# Side-chain recognition at a Brix domain

The target is a Brix domain-containing protein from a Thorarchaeota archaeon.

Target sequence: MAELKARLKHSEADAALVVTAFRGNPGRIRVYYPDRDGVVVQMSGSVLRREVLPDSAVRVNRIVRLSVSSNPSELTRNMADLLSRLMQIDWIEESAVHPVGPDHRNDAILRLQDAGSGMTVWTYYHALDAAEIGPRITVSALRGS

Starting minibinder: MRTIEVAGKKYVIEIDRDKDIRTVRDAKTGKVVALLIGDKFYLFLTKDTSLDTALALMIRLSR

Modelled complex:
């Protein structure tokens, strides 16, 4: 913690994300701010990695859309608001992920959608053709830290 | 050591296999923008590295 905050101050960063990957424990993503209380994104289960999804060879250079399922739950909405602030792009509601266009070969859509048991799926789609490329993360809670 | 390009910017990846650390630096400034240490991926968000670029780096490097 102290070393991370020191590095954050040295780097002049606005925020830092720490992703705890994927060693059989429930994972979490912590968001640290230099001057505010942070946020913890609690994951449930394992992360579905890109190599098991259909279009795992796609190279992604940027995220061009934050897509949110229609009538999102409170958790999905709060996740959308968090990521919208961090990415500085507005999220949009849409019932399905739609392609952005043919010039987006190396772009992704970040999709948030309701899952069973009040959870939220966080995944990525290829902006060119709306194929899911992952990784896929199931979020169970969003908490203050 | 290898160089990758994400969102029009070049990054250098340094690998320390003894410590299981990968360090990603901005090729122009040398500043660290990401670390992979064991099972943790650290992304530093600055005015020069947006969240969308950092997440794209994470996606590309998580293979």
């Amino acid at each position: 913690m102290a070393e991370l905050k020191a590095r954050l101050k040295h780097s002049e960063a606005d925020a830092a994300l720490v992703v705890t990957a994927f060693r059989g424990n429930p994972g979490r993503i912590r968001v640290y701010y230099p001057d505010r209380d942070g946020v913890v994104v609690q994951m449930s289960g394992s992360v579905l990695r890109r190599e098991v999804l259909p279009d795992s060879a796609v190279r992604v250079n940027r995220i061009v859309r934050l897509s949110v399922s229609s009538n999102p739950s409170e958790l999905t909405r709060n996740m959308a608001d968090l990521l919208s602030r961090l990415m500085q792009i507005d999220w949009i509601e849409e019932s399905a992920v739609h392609p952005v266009g043919p010039d987006h070969r190396n772009d992704a859509i970040l999709r948030l959608q309701d899952a069973g048991s009040g959870m939220t799926v966080w995944t990525y789609y290829h902006a060119l053709d709306a194929a899911e490329i992952g990784p896929r993360i199931t979020v169970s809670a969003l908490r203050g830290s | 050591m290898r160089t990758i390009e994400v969102a029009g910017k070049k990054y250098v990846i340094e690998i320390d296999r003894d410590k299981d650390i990968r360090t990603v630096r901005d090729a122009k400034t040398g500043k660290v923008v990401a670390l992979l240490i064991g099972d943790k991926f650290y992304l530093f968000l600055t005015k020069d590295t947006s969240l969308d670029t950092a997440l794209a780096l994470m996606i590309r490097l998580s293979r």

All structures here are modeled, so every effect on binding is a prediction rather than a measurement.

## The binder's fifth strand and its helix

For L to F at position 43 with L to I at position 45, the model predicts impaired binding. Both strand residues stay hydrophobic but change shape. Neither the variant nor its parent, the starting design, docks in a reliable orientation, so contacts cannot explain the loss.

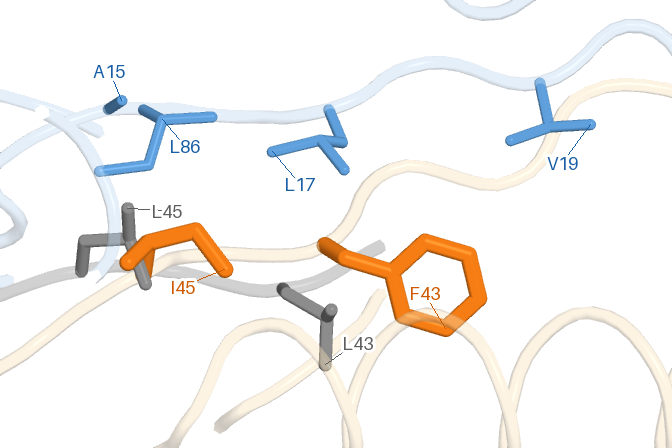
L to F at position 43 and L to I at position 45 near target A15, L17, V19 and L86, with old side chains gray, new ones orange and target residues blue. These views use one predicted model apiece and draw its polar contacts as dashes; the discussion ignores those that don't recur across predictions.

Substituting L to I at position 51 and I to V at position 59 leaves the predicted interaction about the same. These conservative helix changes leave the binder's placement uncertain, and the parent is kept.

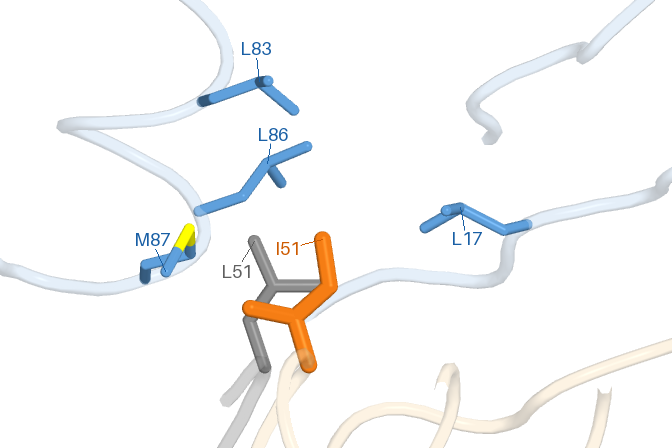
L to I at position 51, with target L17, L83, L86 and M87.

With T to E at position 46 and D to A at position 52, the modeled hold on the target is looser. A negative charge appears on the strand and another leaves the helix, but without a dependable complex neither can be blamed.

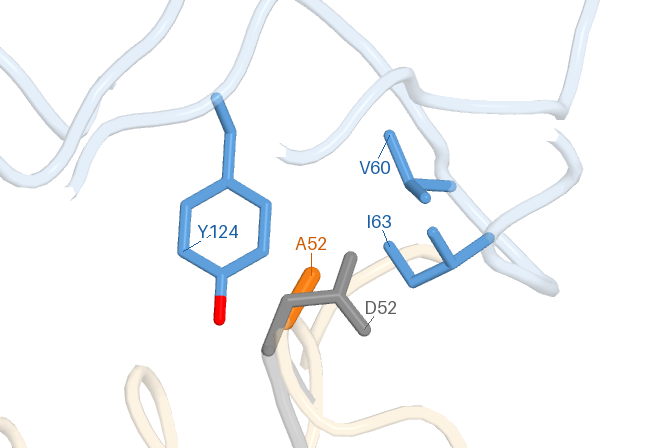
D to A at position 52, with target V60, I63 and Y124 and the old binder overlaid on the new pose.

F to M at position 41, paired with R to E at position 63, is predicted to do little to binding. The variant loses an aromatic ring and reverses the last side chain's charge, yet still finds no definite site. The parent stays.

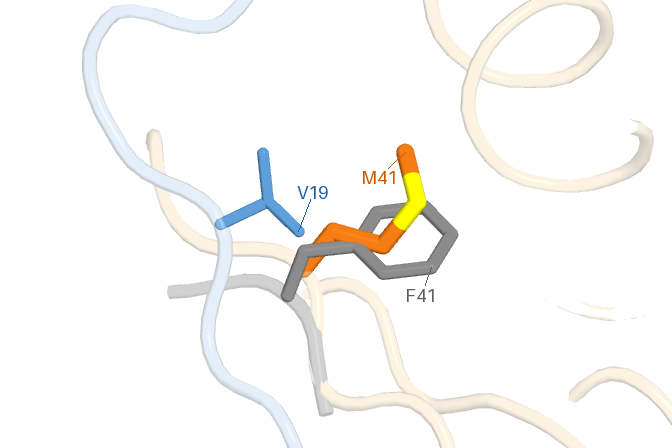
F to M at position 41, with target V19 and the old binder overlaid on the new pose.

The model's result for L to M at position 43 and L to K at position 45 is weaker binding. Lysine puts a charge where the strand was hydrophobic, a possible cost that the unresolved docking cannot confirm.

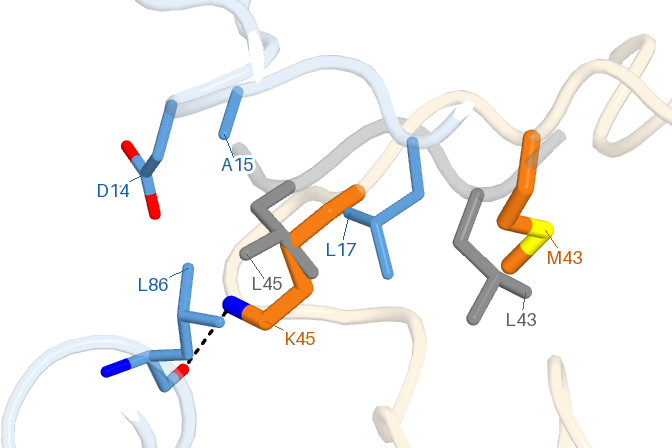
L to M at position 43 and L to K at position 45, with target D14, A15, L17 and L86.

Together, F to V at position 41 and L to F at position 51 leave the computed interaction roughly as it is. The strand loses bulk and the helix gains it, but no trustworthy interface emerges and neither substitution is retained.

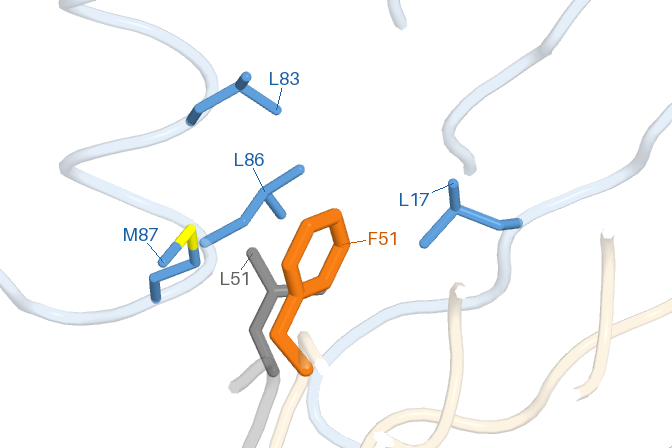
L to F at position 51, with target L17, L83, L86 and M87.

Under D to V at position 39 and L to Y at position 51, the predicted grip loosens. A loop gives up a charge and the helix takes on a large ring with a hydroxyl. The binding mode remains undefined, as does the cause.

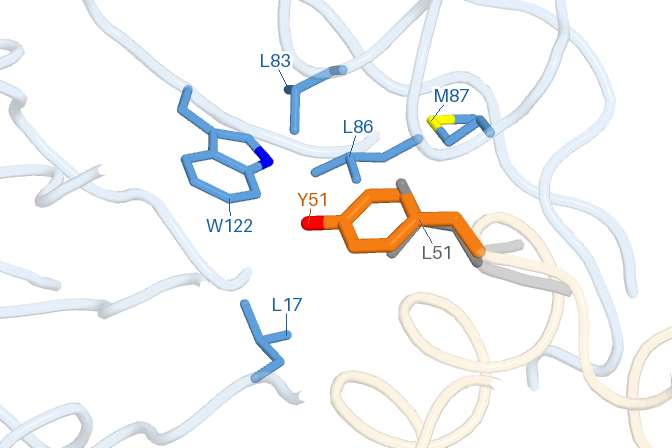
L to Y at position 51, with target L17, L86, M87 and W122.

For Y to G at position 42, the prediction is reduced binding. Glycine removes the side chain and tends to destabilize strands, so either packing or the fold may suffer. There are no reliable contacts to decide between them.

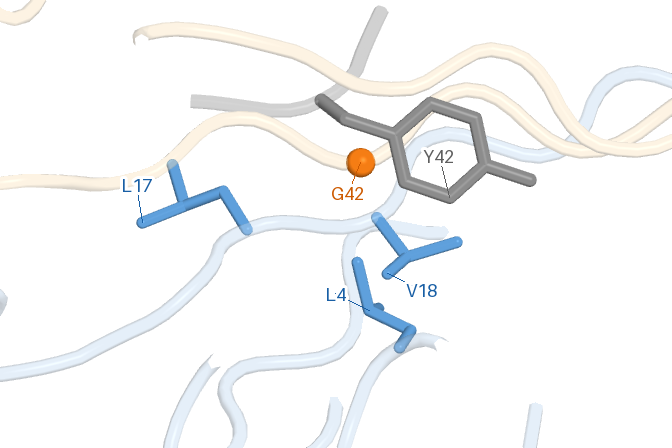
Y to G at position 42, with target L4, L17 and V18.

Modeling D to I at position 52 gives essentially unaltered binding. Where the parent has no settled placement, the new isoleucine rests against target V60, I63 and Y124. Hydrophobic contact here is evidently not enough for a gain, and the substitution is dropped.

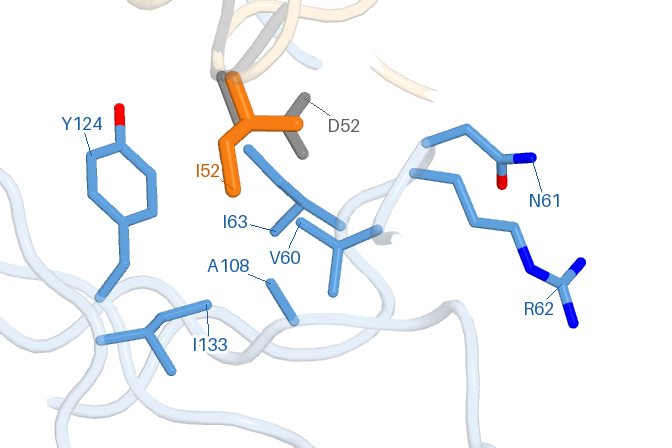
D to I at position 52, with target V60, I63 and Y124 and the old binder overlaid on the new pose.

L to N at position 55 weakens the predicted interaction. Asparagine is polar and a poorer helix former than leucine, which may matter, although neither design docks clearly enough to show why.

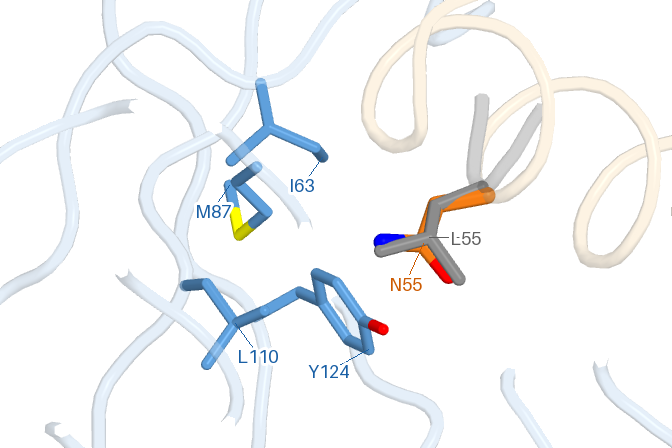
L to N at position 55, with target I63, M87, L110 and Y124.

## The face around target V60 and I63

With K to T at position 40 and D to S at position 52, the modeled hold is far tighter. The binder now has a defined placement, with its T40 against target T20 and its S52 hydrogen-bonded to the backbone of target I63.

Threonine suits a strand, and a small, neutral serine may approach the target's backbone more easily than aspartate does. The two arrive together, so neither can take sole credit. This variant becomes the parent.

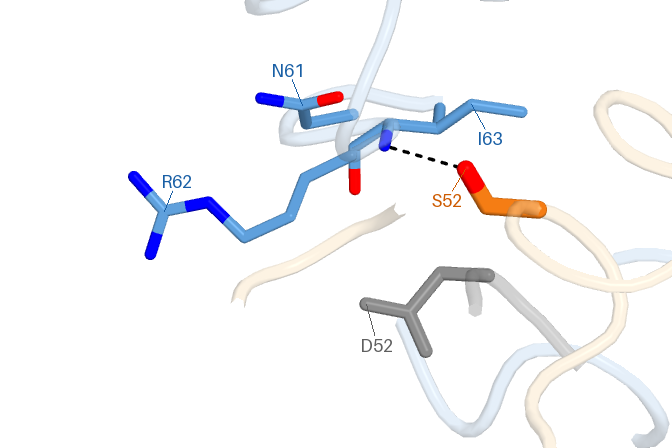
D to S at position 52, with target N61, R62 and I63.

D to K at position 18 with I to M at position 59 is predicted to enhance binding. Binder position 18 makes no lasting target contact in either form. At position 59, isoleucine lies against target P135, whereas methionine reaches target V60 and Y124. Binder L55 also gains target W122, while binder M58 loses target F22.

The longer, more flexible methionine plausibly fits this hydrophobic surface better, though an indirect effect of the charge reversal cannot be excluded. Both substitutions pass into the new parent.

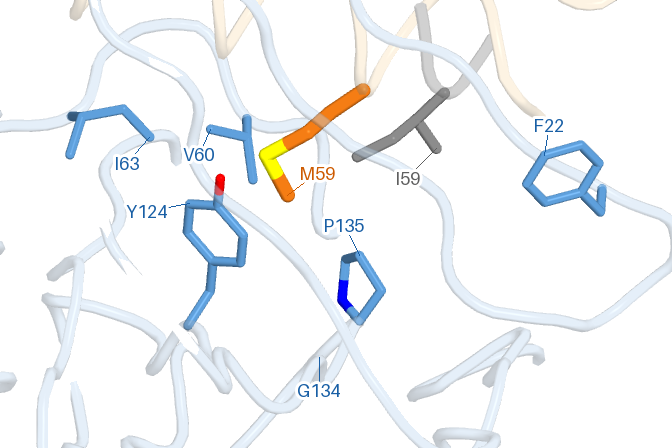
I to M at position 59, with target V60, Y124 and P135.

## The strand along target A15 to T20

For T to K at position 40 with F to L at position 44, the model predicts greatly impaired binding. The restored lysine lies against target T20, where the parent's threonine only grazes target V18, V19 and T20. Binder F44 nestles against target L4, R7 and A16, but leucine merely brushes target A15 and A16.

Binder L45 also loses target L17 and L86, and binder L51 loses target L17. The pattern suggests that the ring helps seat the whole strand, although the lysine may share the blame.

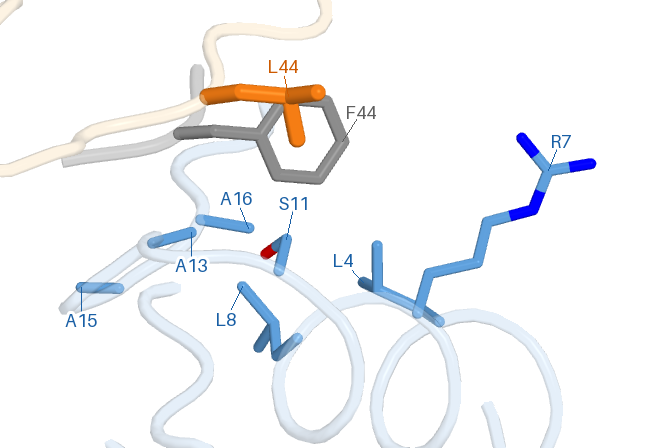
F to L at position 44, with target L4, R7, A15 and A16.

Combining F to K at position 44 with L to V at position 55 sharply weakens the computed interaction, and the variant no longer docks reliably. In the parent, F44 meets target L4, R7 and A16, and L55 meets target I63 and W122. Lysine would bring like charge toward target R7, and valine has less reach than leucine. Either could be costly.

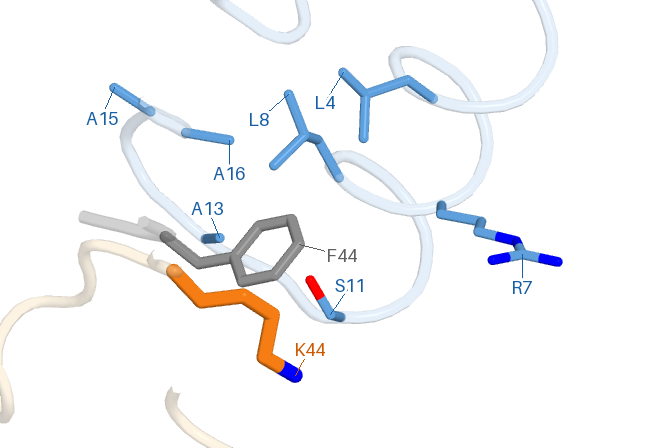
F to K at position 44, with target L4, R7 and A16.

## The two ends of the helix

With K to Y at position 47 and R to N at position 60, the predicted hold is much looser, and the binder's orientation becomes uncertain. The parent's K47 only skims target D14, while its R60 hydrogen-bonds to target N61 despite the like charge of target R59 nearby. Asparagine may be too short to keep that bond, but its effect cannot be separated from the tyrosine's.

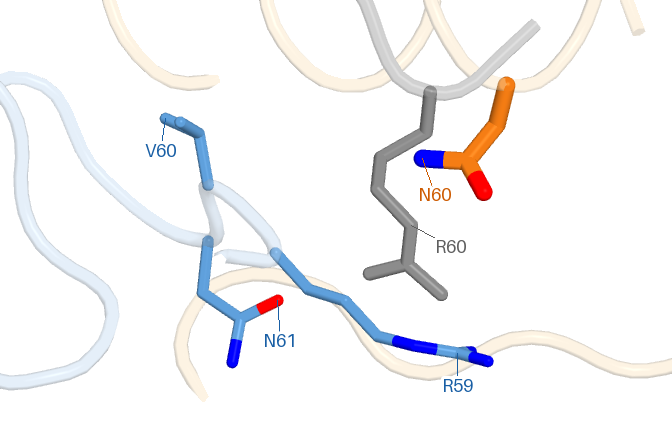
R to N at position 60, with target R59, V60 and N61 and the variant overlaid on the parent's pose.

For S to P at position 50, the prediction is enhanced binding. In the loop just before the helix, serine hardly reaches target L86 and M87, whereas proline sits against target M87 and Q88. Binder S52 switches its hydrogen bond from the backbone of target I63 to that of target M87. Farther along, binder M59 gains packing with target R49, and binder R60 with target R59.

Proline offers a nonpolar ring and restricts the backbone, which probably helps position the helix. This variant becomes the parent.

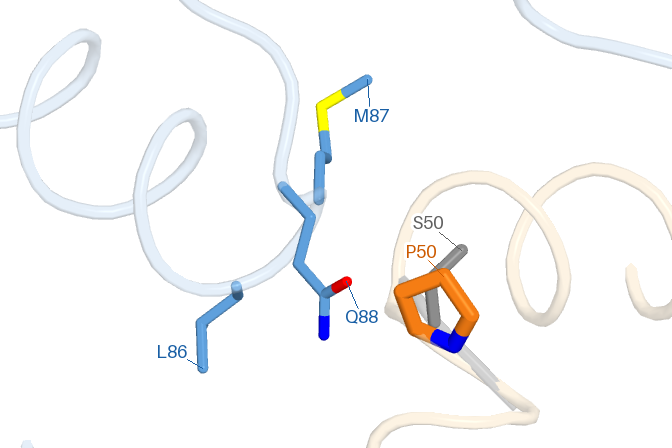
S to P at position 50, with target L86, M87 and Q88.

Modeling F to H at position 41 with R to Y at position 60 gives severely impaired binding. Histidine keeps the backbone hydrogen bond to target V19 and adds packing against it. Tyrosine makes only glancing contact with target R59, V60 and N61, giving up arginine's packing on R59 and hydrogen bond to N61. Binder M59 loses target R49.

The visible losses lie in the helix, suggesting that arginine's contacts outweigh its charge repulsion, though the more polar histidine may also contribute.

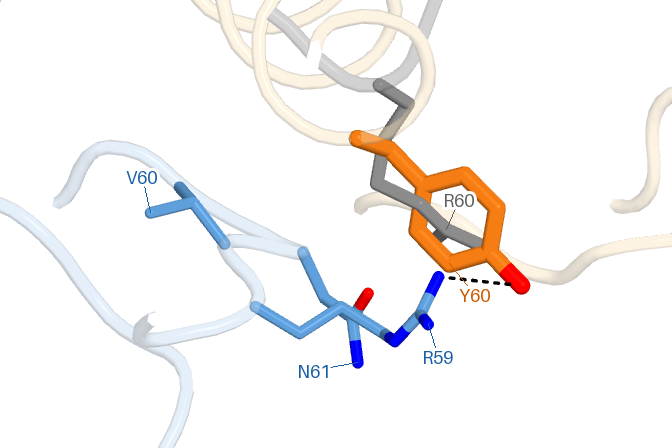
R to Y at position 60, with target R59, V60 and N61.

## The pocket at target L17 and L86

L to R at position 45 greatly weakens the predicted interaction. Arginine keeps the backbone hydrogen bonds to target D14 and A15 and the packing on target A15 and L86. It adds a salt bridge to target D14 and hydrogen bonds to the backbone of target R85 and L86, and binder V6 gains contact with target N61.

However, leucine's contact with target L17 disappears. Binder P50 loses target Q88, and binder L51 and S52 lose their hydrogen bonds to the backbone of target L86 and M87, respectively. The new polar contacts apparently cannot repay the loss of hydrophobic packing and the disturbance at the start of the helix. The parent is kept.

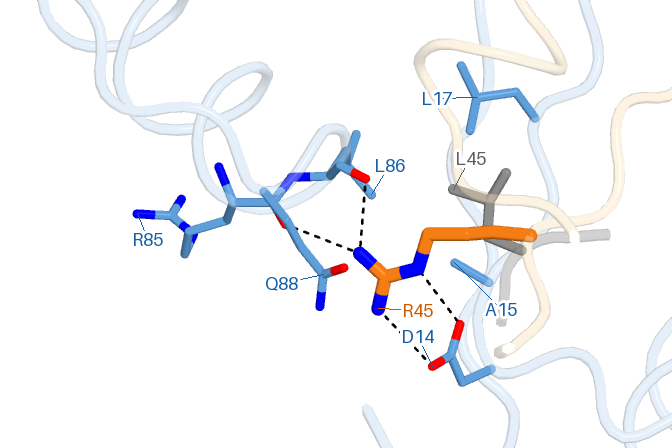
L to R at position 45, with target D14, L17, R85 and L86.

## What the target asks of a binder

The best design overall carries D to K at position 18, K to T at position 40, S to P at position 50, D to S at position 52 and I to M at position 59. Its interface is modeled with confidence, and its predicted binding is far better than the starting design's.

Final minibinder: MRTIEVAGKKYVIEIDRKKDIRTVRDAKTGKVVALLIGDTFYLFLTKDTPLSTALALMMRLSR

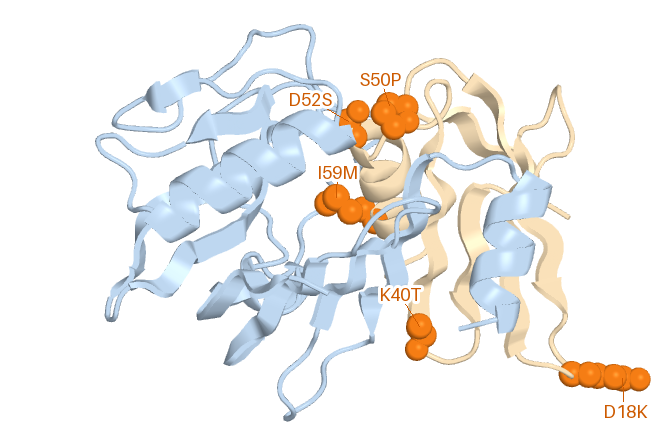
The final complex, with the target pale blue, the binder pale orange and side chains that differ from the start as orange spheres.

The predictions favor a binder edge that pairs backbone to backbone with the target's strand: binder D39 with target A21, F41 with V19, L43 with L17, and L45 with D14 and A15. Along it, they favor an aromatic ring at position 44 against target L4, R7 and A16, and leucine at position 45 against target L17 and L86. Binder Y42 covers target V18, and threonine is the favored residue at position 40, though only in combination.

Around the helix, the models favor proline at position 50 and a small hydrogen-bonding residue at position 52, both beside target M87. Hydrophobic side chains fill out this face: binder L51 on target L17, L86 and M87, L55 on I63 and W122, M58 on V19, and M59 on R49, V60 and Y124. At the rim, binder R60 and the backbone of binder A7 hydrogen-bond to target N61, and binder K31 forms a salt bridge with target E12.

The predictions disfavor glycine at position 42, asparagine at position 55 and arginine at position 45, even with its salt bridge. Paired substitutions also caution against giving up binder F44 or R60. Overall, they favor keeping the hydrophobic center intact and placing charges at its edge.